Client: The target is a protein related to a transcription regulator, from Desulfotalea psychrophila: MLSHPYLATKEIRSYSQKDSQRDRKRWYQAKATLDKKKNNKQNQQFMQDTYLEATSAILKTMGHPIRLKVLYLLLEGECSTGELLAQLQTSHPNLSQHLNILRAQGLVTSKRDHTFIRNSITDKRIRKMLIDLRSFFQPEQTNSK

The starting minibinder is: SKREVLEEAARISDAMAREAEALVEEARRIRRRGSSGENREKIRKLVIKAAITGAGAWAYLLQARRRVANS

Co-folded model of the target and the binder:
């Protein structure tokens, strides 16, 4: 059963500020319920601190110039390490180290295809986020005056 | 169960991802109206919040996976 999120079949009306507040409230309530399943008040505080640290680590990982360029290249499709290296001005050992860092945060998944390592973005949520943000942070090449 | 915990975490992560997508769409809508100082500031706030929310969506699911793996 393919339950594609509504994200792909967009006929959605304007997303109001009230809709955003309602979804945020649901998010906080669902998170609180999950924390109560741990049945520990100290775990609730620890989860909040750990979540902030994990979010920060993902943002920091994506903020490096080489790692961000790797992620943007992988938006075009999976690439071998050699194909990535050809598009970057860095050494193979340095790229390999950056790929390890990306894997550690779950942003990139790699699999062996005979003699090559094929790299891809791990999850559609990461891919969608990167596509959406790219349009605001990457200048359009056309009409640059 | 561990599987139920991960399924709930995925639902929460998907809701956060939808929130991030909605923030981006609102920023795009404002950008199409043209640029002004007020509109540029609104766009920046929306894009920053979307980036944090999207990274948070992934962080939330990754943390749930780690906790299940360690328990």
């Amino acid at each position: 059963m393919l339950s594609h999120p509504y994200l792909a079949t967009k006929e959605i009306r304007s997303y109001s500020q009230k809709d955003s507040q309602r979804d945020r409230k649901r998010w906080y309530q669902a998170k609180a319920t999950l924390d109560k399943k741990k049945n520990n008040k100290q775990n609730q505080q620890f989860m909040q601190d750990t979540y902030l640290e994990a979010t920060s680590a993902i943002l920091k990982t994506m903020g490096h110039p080489i790692r961000l360029k790797v992620l943007y290249l992988l938006l075009e499709g999976e690439c071998s390490t050699g194909e990535l290296l050809a598009q970057l001005q860095t050494s193979h050992p340095n790229l390999s180290q950056h790929l390890n860092i990306l894997r550690a945060q779950g942003l990139v998944t790699s699999k062996r295809d005979h003699t090559f390592i094929r790299n891809s973005i791990t999850d559609k949520r990461i891919r969608k986020m990167l596509i959406d943000l790219r349009s605001f942070f990457q200048p359009e090449q056309t009409n640059s005056k | 169960s561990k599987r139920e915990v991960l399924e709930e975490a995925a639902r929460i992560s998907d809701a956060m991802a939808r929130e991030a997508e909605a923030l981006v769409e609102e920023a795009r809508r404002i950008r199409r109206r043209g640029s002004s100082g007020e509109n540029r500031e609104k766009i920046r706030k929306l894009v920053i919040k979307a980036a944090i929310t999207g990274a948070g969506a992934w962080a939330y699911l990754l943390q749930a996976r780690r906790r299940v793996a360690n328990s």

Consultant: All structures and binding outcomes here are computed predictions, with nothing measured.

Client: How does A27R compare with the starting binder?

Consultant: It probably underperforms by a wide margin. Binder Ala27, in the first helix, rests against target Phe136. With arginine, no reliable bound arrangement emerges, suggesting there is little room for a long, charged side chain.

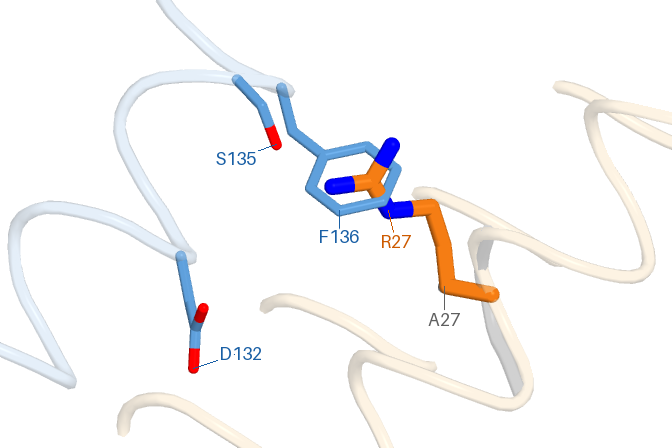
A27R overlaid on the earlier pose near target Asp132, Ser135 and Phe136, with the old side chain gray, the new orange and target residues blue. These views use one predicted model apiece and draw its polar contacts as dashes; a bond that most other predictions lack is treated as absent in the text.

Client: Is D14Y bad news for binding?

Consultant: Yes, very bad news in the prediction. Binder Asp14 forms a salt bridge with target Arg125. Tyrosine trades that charge for bulk, which may explain why the variant finds no convincing pose.

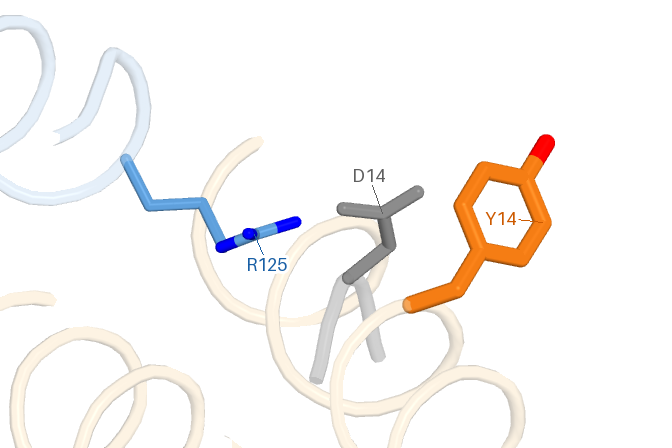
D14Y beside target Arg125.

Client: What should E8D do to binding strength?

Consultant: Probably nothing. Neither acid at this first-helix position touches the target consistently. The binder shifts and its Ala59 leaves target Tyr51, at no apparent cost. The starting design remains the incumbent.

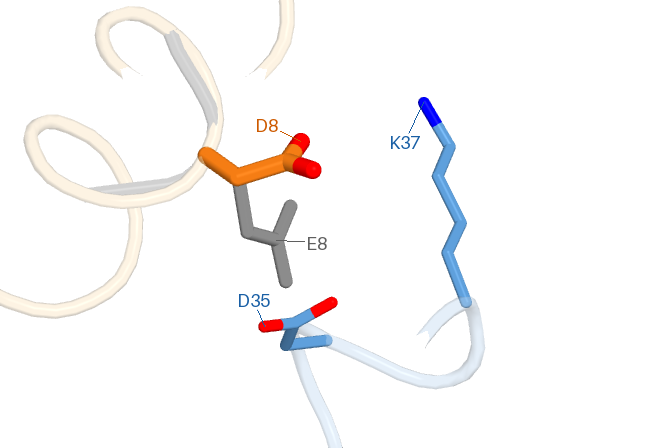
E8D near target Asp35 and Lys37.

Client: Would R67S lose grip?

Consultant: No, its predicted grip stays about the same. Binder Arg67, late in the second helix, lies against target Met47, a contact serine gives up. The pose moves, bringing binder Val5, Glu8 and Ile12 against target Leu34, Ala30 and Arg26, perhaps in compensation.

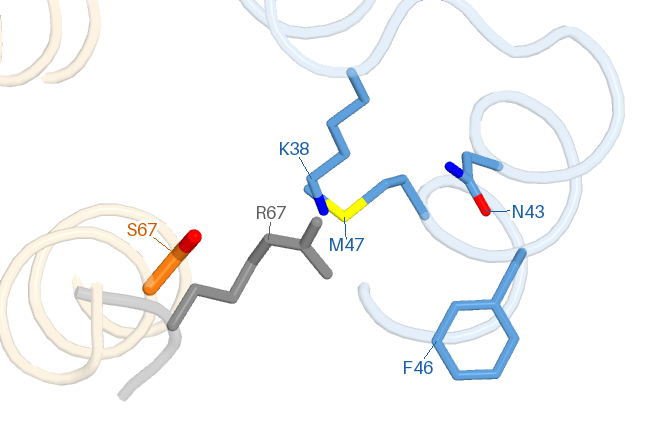
R67S with target Lys38, Asn43, Phe46 and Met47.

Client: Does W58Y give the target a stronger partner?

Consultant: Yes, a stronger one by prediction, and it becomes the incumbent. Binder Trp58, in the second helix, nestles among target Ile58, Gly106, Thr122, Asp123 and Ile126, hydrogen bonding to the Gln105 backbone. Tyrosine swaps Thr122 for Leu107 and bonds to the Gly106 backbone instead. The smaller ring may fit better, though the whole pose adjusts: binder Ala17 meets target Arg125, while binder Arg66 loses its hydrogen bond to target Ala104.

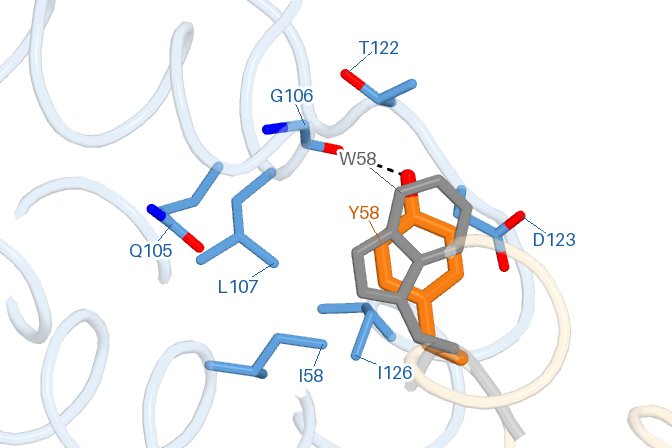
W58Y among target Ile58, Gln105, Gly106, Leu107, Thr122, Asp123 and Ile126.

Client: Does R18A make the binder weaker?

Consultant: No, predicted binding is essentially unchanged. Binder Arg18, in the first helix, pairs with target Asp23, while alanine makes no lasting contact. That salt bridge seems to contribute little.

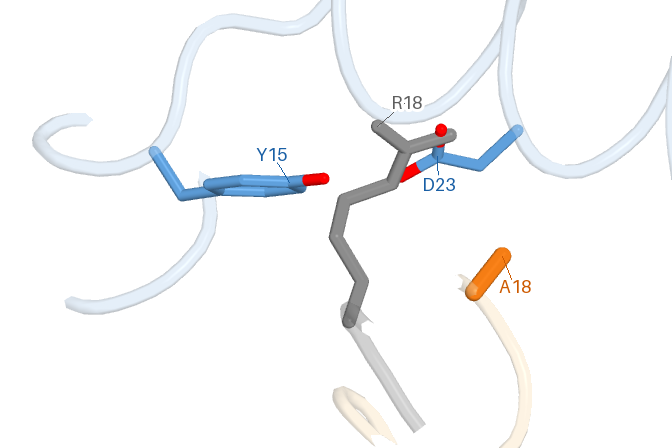
R18A near target Tyr15 and Asp23.

Client: How does R66N compare with the incumbent?

Consultant: It probably matches it. Binder Arg66 no longer has a stable target contact, and asparagine adds none. Binder Gln63 slips off target Ala54 without evident penalty.

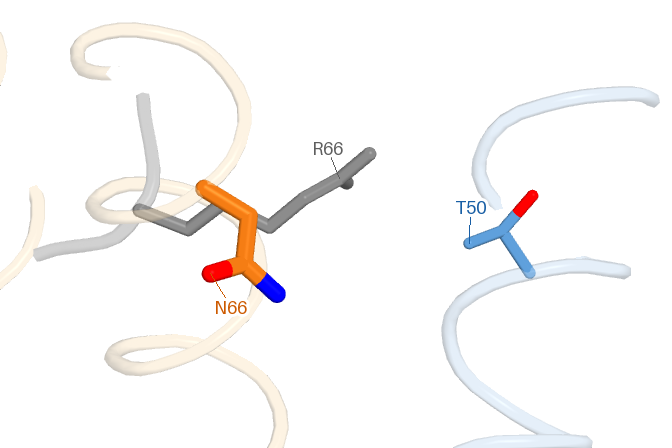
R66N near target Thr50.

Client: Is R31I bad news?

Consultant: Yes, binding is expected to suffer. Arginine and isoleucine at this position, late in the binder's first helix, both lean on target Phe136. However, the pose shifts and binder Ala17 loses target Arg125. The shorter, branched side chain may seat the helix less well.

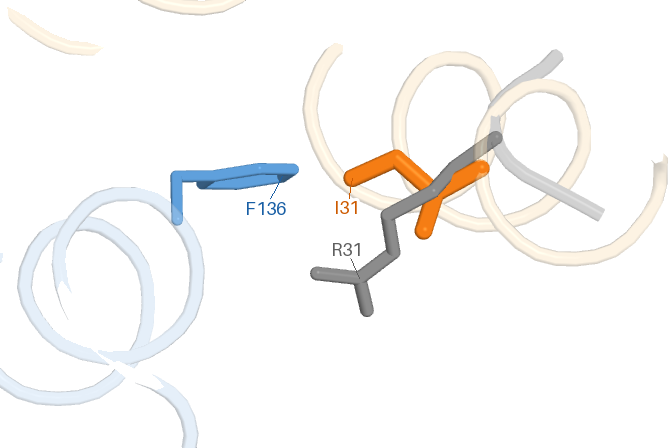
R31I beside target Phe136.

Client: What would you expect from R18M?

Consultant: Probably no change in strength. Like alanine, methionine drops binder Arg18's salt bridge to target Asp23 and finds no regular partner, again suggesting that pairing is dispensable.

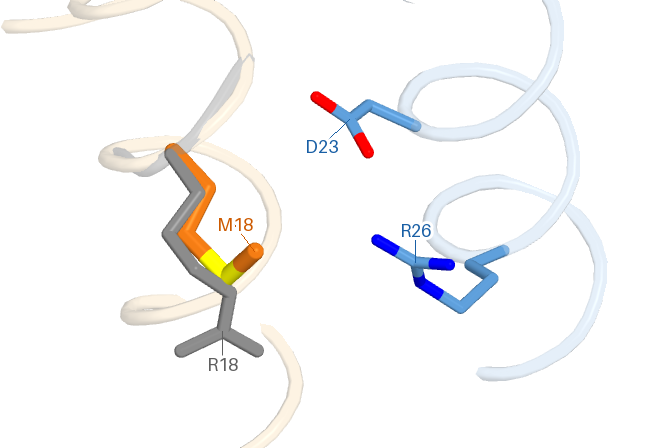
R18M near target Asp23 and Arg26.

Client: Would A10E loosen the grip?

Consultant: No, the modelled grip tightens, so A10E joins W58Y in the incumbent. Binder Ala10 only grazes target Arg125, whereas glutamate reaches it and forms a salt bridge. Sitting one helical turn from binder Asp14, the new acid plausibly helps hold that positive charge.

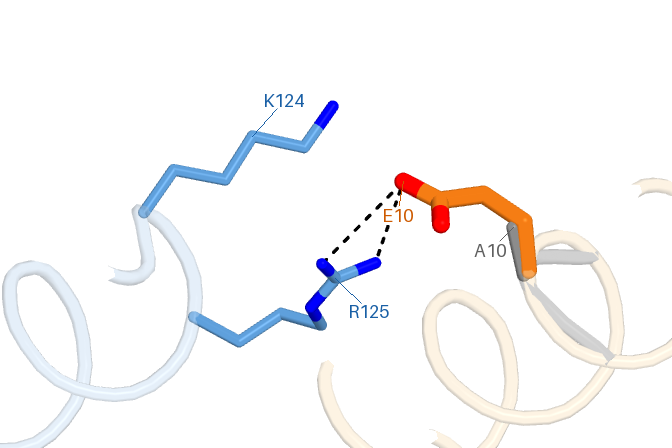
A10E beside target Lys124 and Arg125.

Client: Does A57E make a stronger partner?

Consultant: No, a much weaker one is predicted. Binder Ala57, in the second helix, just brushes target Tyr51. Glutamate lies against target Arg125 and forms a salt bridge with it, and the shifted binder gains others, from its Glu21 to target Lys128 and its Arg65 to target Asp123. But binder Ala17 and Ala59 lose target Arg125 and Tyr51. The new charge pairs may come at the expense of a close fit.

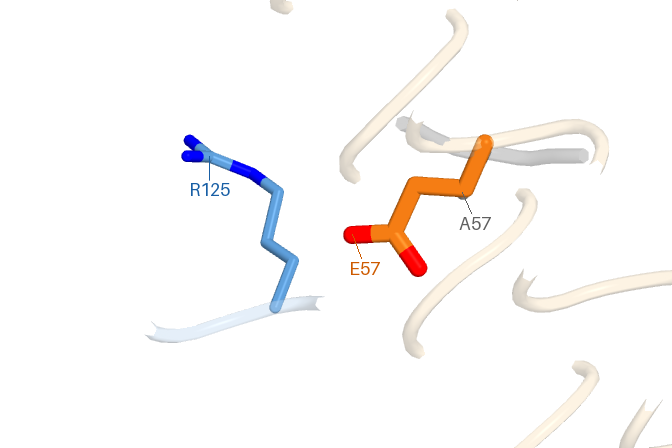
A57E beside target Arg125.

Client: Does Y58Q weaken the binder?

Consultant: Yes, the computed binding is far weaker. Glutamine keeps binder Tyr58's contacts with target Ile58 and Ile126 and hydrogen bonds to the Gln105 and Gly106 backbones, but no longer presses against Gly106, Leu107 or Asp123. The changed pose also puts binder Lys49 near the like charge of target Arg24. Hydrogen bonds apparently cannot replace a ring here.

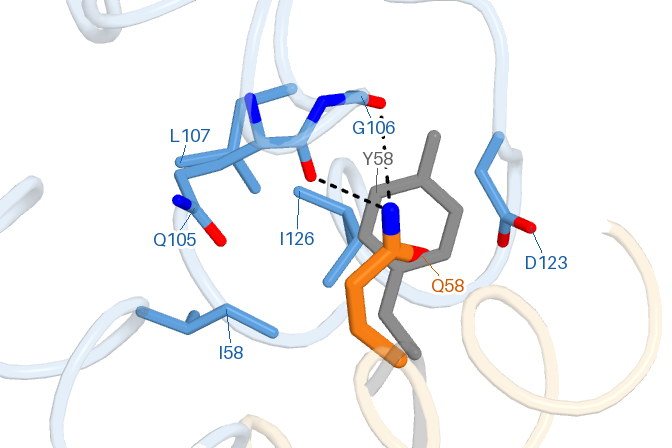
Y58Q among target Ile58, Gln105, Gly106, Leu107, Asp123 and Ile126.

Client: How does I43L measure up?

Consultant: It probably falls far short of the incumbent. Binder Ile43, in the second helix, touches target Phe136, and so does leucine. The contacts don't explain the drop.

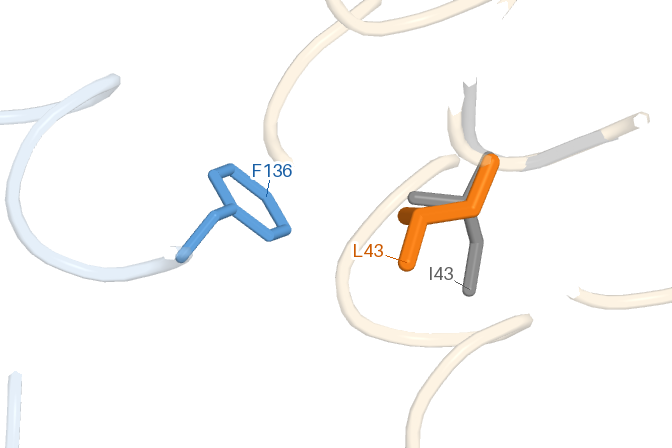
I43L beside target Phe136.

Client: Is A17Q bad for binding?

Consultant: Yes, according to the prediction. Binder Ala17 sits snugly against target Arg125, while glutamine only skims Arg125 and Lys128. A new salt bridge between binder Arg65 and target Asp123 does not make up the loss. A small side chain presumably allows a closer approach.

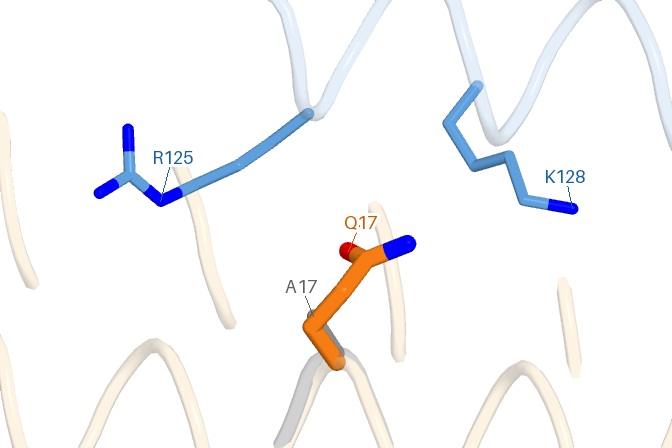
A17Q near target Arg125 and Lys128.

Client: What should R31M do to binding strength?

Consultant: Probably weaken it. In the current incumbent, binder Arg31 both touches target Phe136 and hydrogen bonds to the Ser135 backbone. Methionine keeps only the Phe136 contact, though binder Val47 gains target Phe137. With isoleucine also faring worse, arginine's reach and polar tip appear useful.

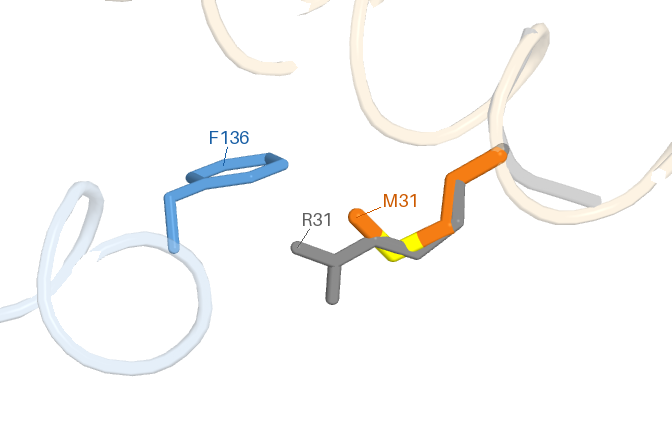
R31M beside target Phe136.

Client: Would G54F lose grip?

Consultant: No, its grip is predicted to tighten, and the mutation is carried forward. Binder Gly54, in the second helix, hardly reaches target Ile126 and Met129. Phenylalanine lies against Lys128 and Met129, likely filling space that glycine leaves empty. Binder Ser13 also settles against target Arg125, and binder Asp14 gains a salt bridge to target Lys124.

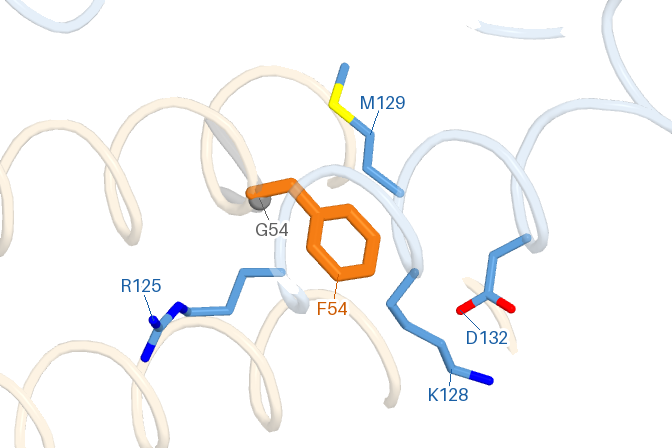
G54F with target Arg125, Lys128, Met129 and Asp132.

Client: Does E21L give the target a stronger partner?

Consultant: No, a far weaker one in the prediction. Binder Glu21, in the first helix, rests on target Lys128, close to the like charge of Asp132. Leucine removes that repulsion and touches Asp132 instead, but the pose shifts and binder Glu10 and Ser13 both lose target Arg125. Glutamate may help keep the helix aligned along this positive patch.

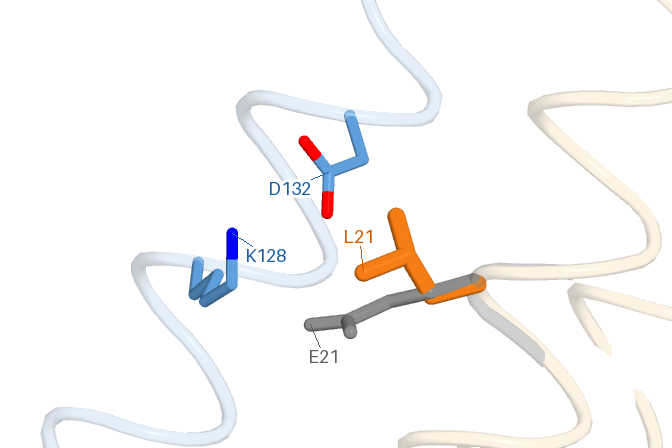
E21L near target Lys128 and Asp132.

Client: Which design comes out best overall?

Consultant: The one combining W58Y, A10E and G54F. It is predicted to bind far better than the start, with a confidently modelled interface: SKREVLEEAERISDAMAREAEALVEEARRIRRRGSSGENREKIRKLVIKAAITFAGAYAYLLQARRRVANS

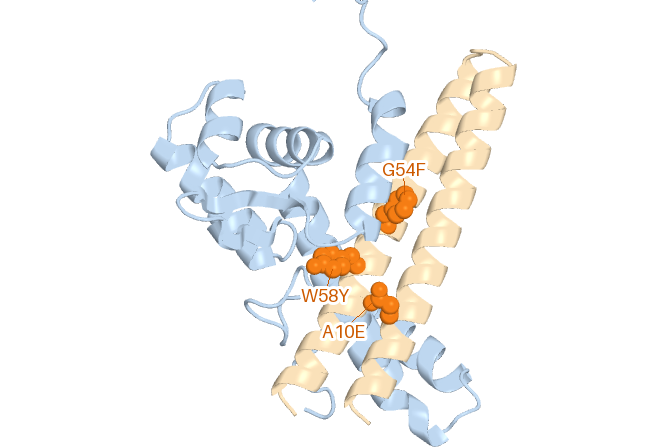
The final complex, with the target pale blue, the binder pale orange and side chains that differ from the start as orange spheres.

Client: What does this target want from a binder?

Consultant: The predictions favor acids at binder positions 10 and 14 facing target Arg125, with Asp14 also reaching Lys124. Alongside them, they favor a small alanine at 17 and glutamate at 21 against target Lys128.

On the binder's second helix, they favor aromatic rings: phenylalanine at 54 against target Lys128 and Met129, and tyrosine at 58, which combines packing around target Ile58, Leu107 and Ile126 with a hydrogen bond to the Gly106 backbone. Nearby, binder Ala55, Gly56, Ala59, Tyr60 and Gln63 cover the target helix from Thr50 to Leu59, though none is varied here.

Around target Phe136, the preferred binder residues are a small alanine at 27, isoleucine rather than leucine at 43, and arginine at 31, which can also bond to target Ser135. Binder positions 8, 18, 66 and 67 tolerate the mutations tried.

The predictions argue against larger side chains at binder positions 17 and 27, losing the acids at 14 or 21, hydrophobic replacements at 31, and dropping the ring at 58. They also disfavor glutamate at 57, where a new salt bridge comes with a displaced binder and lost packing.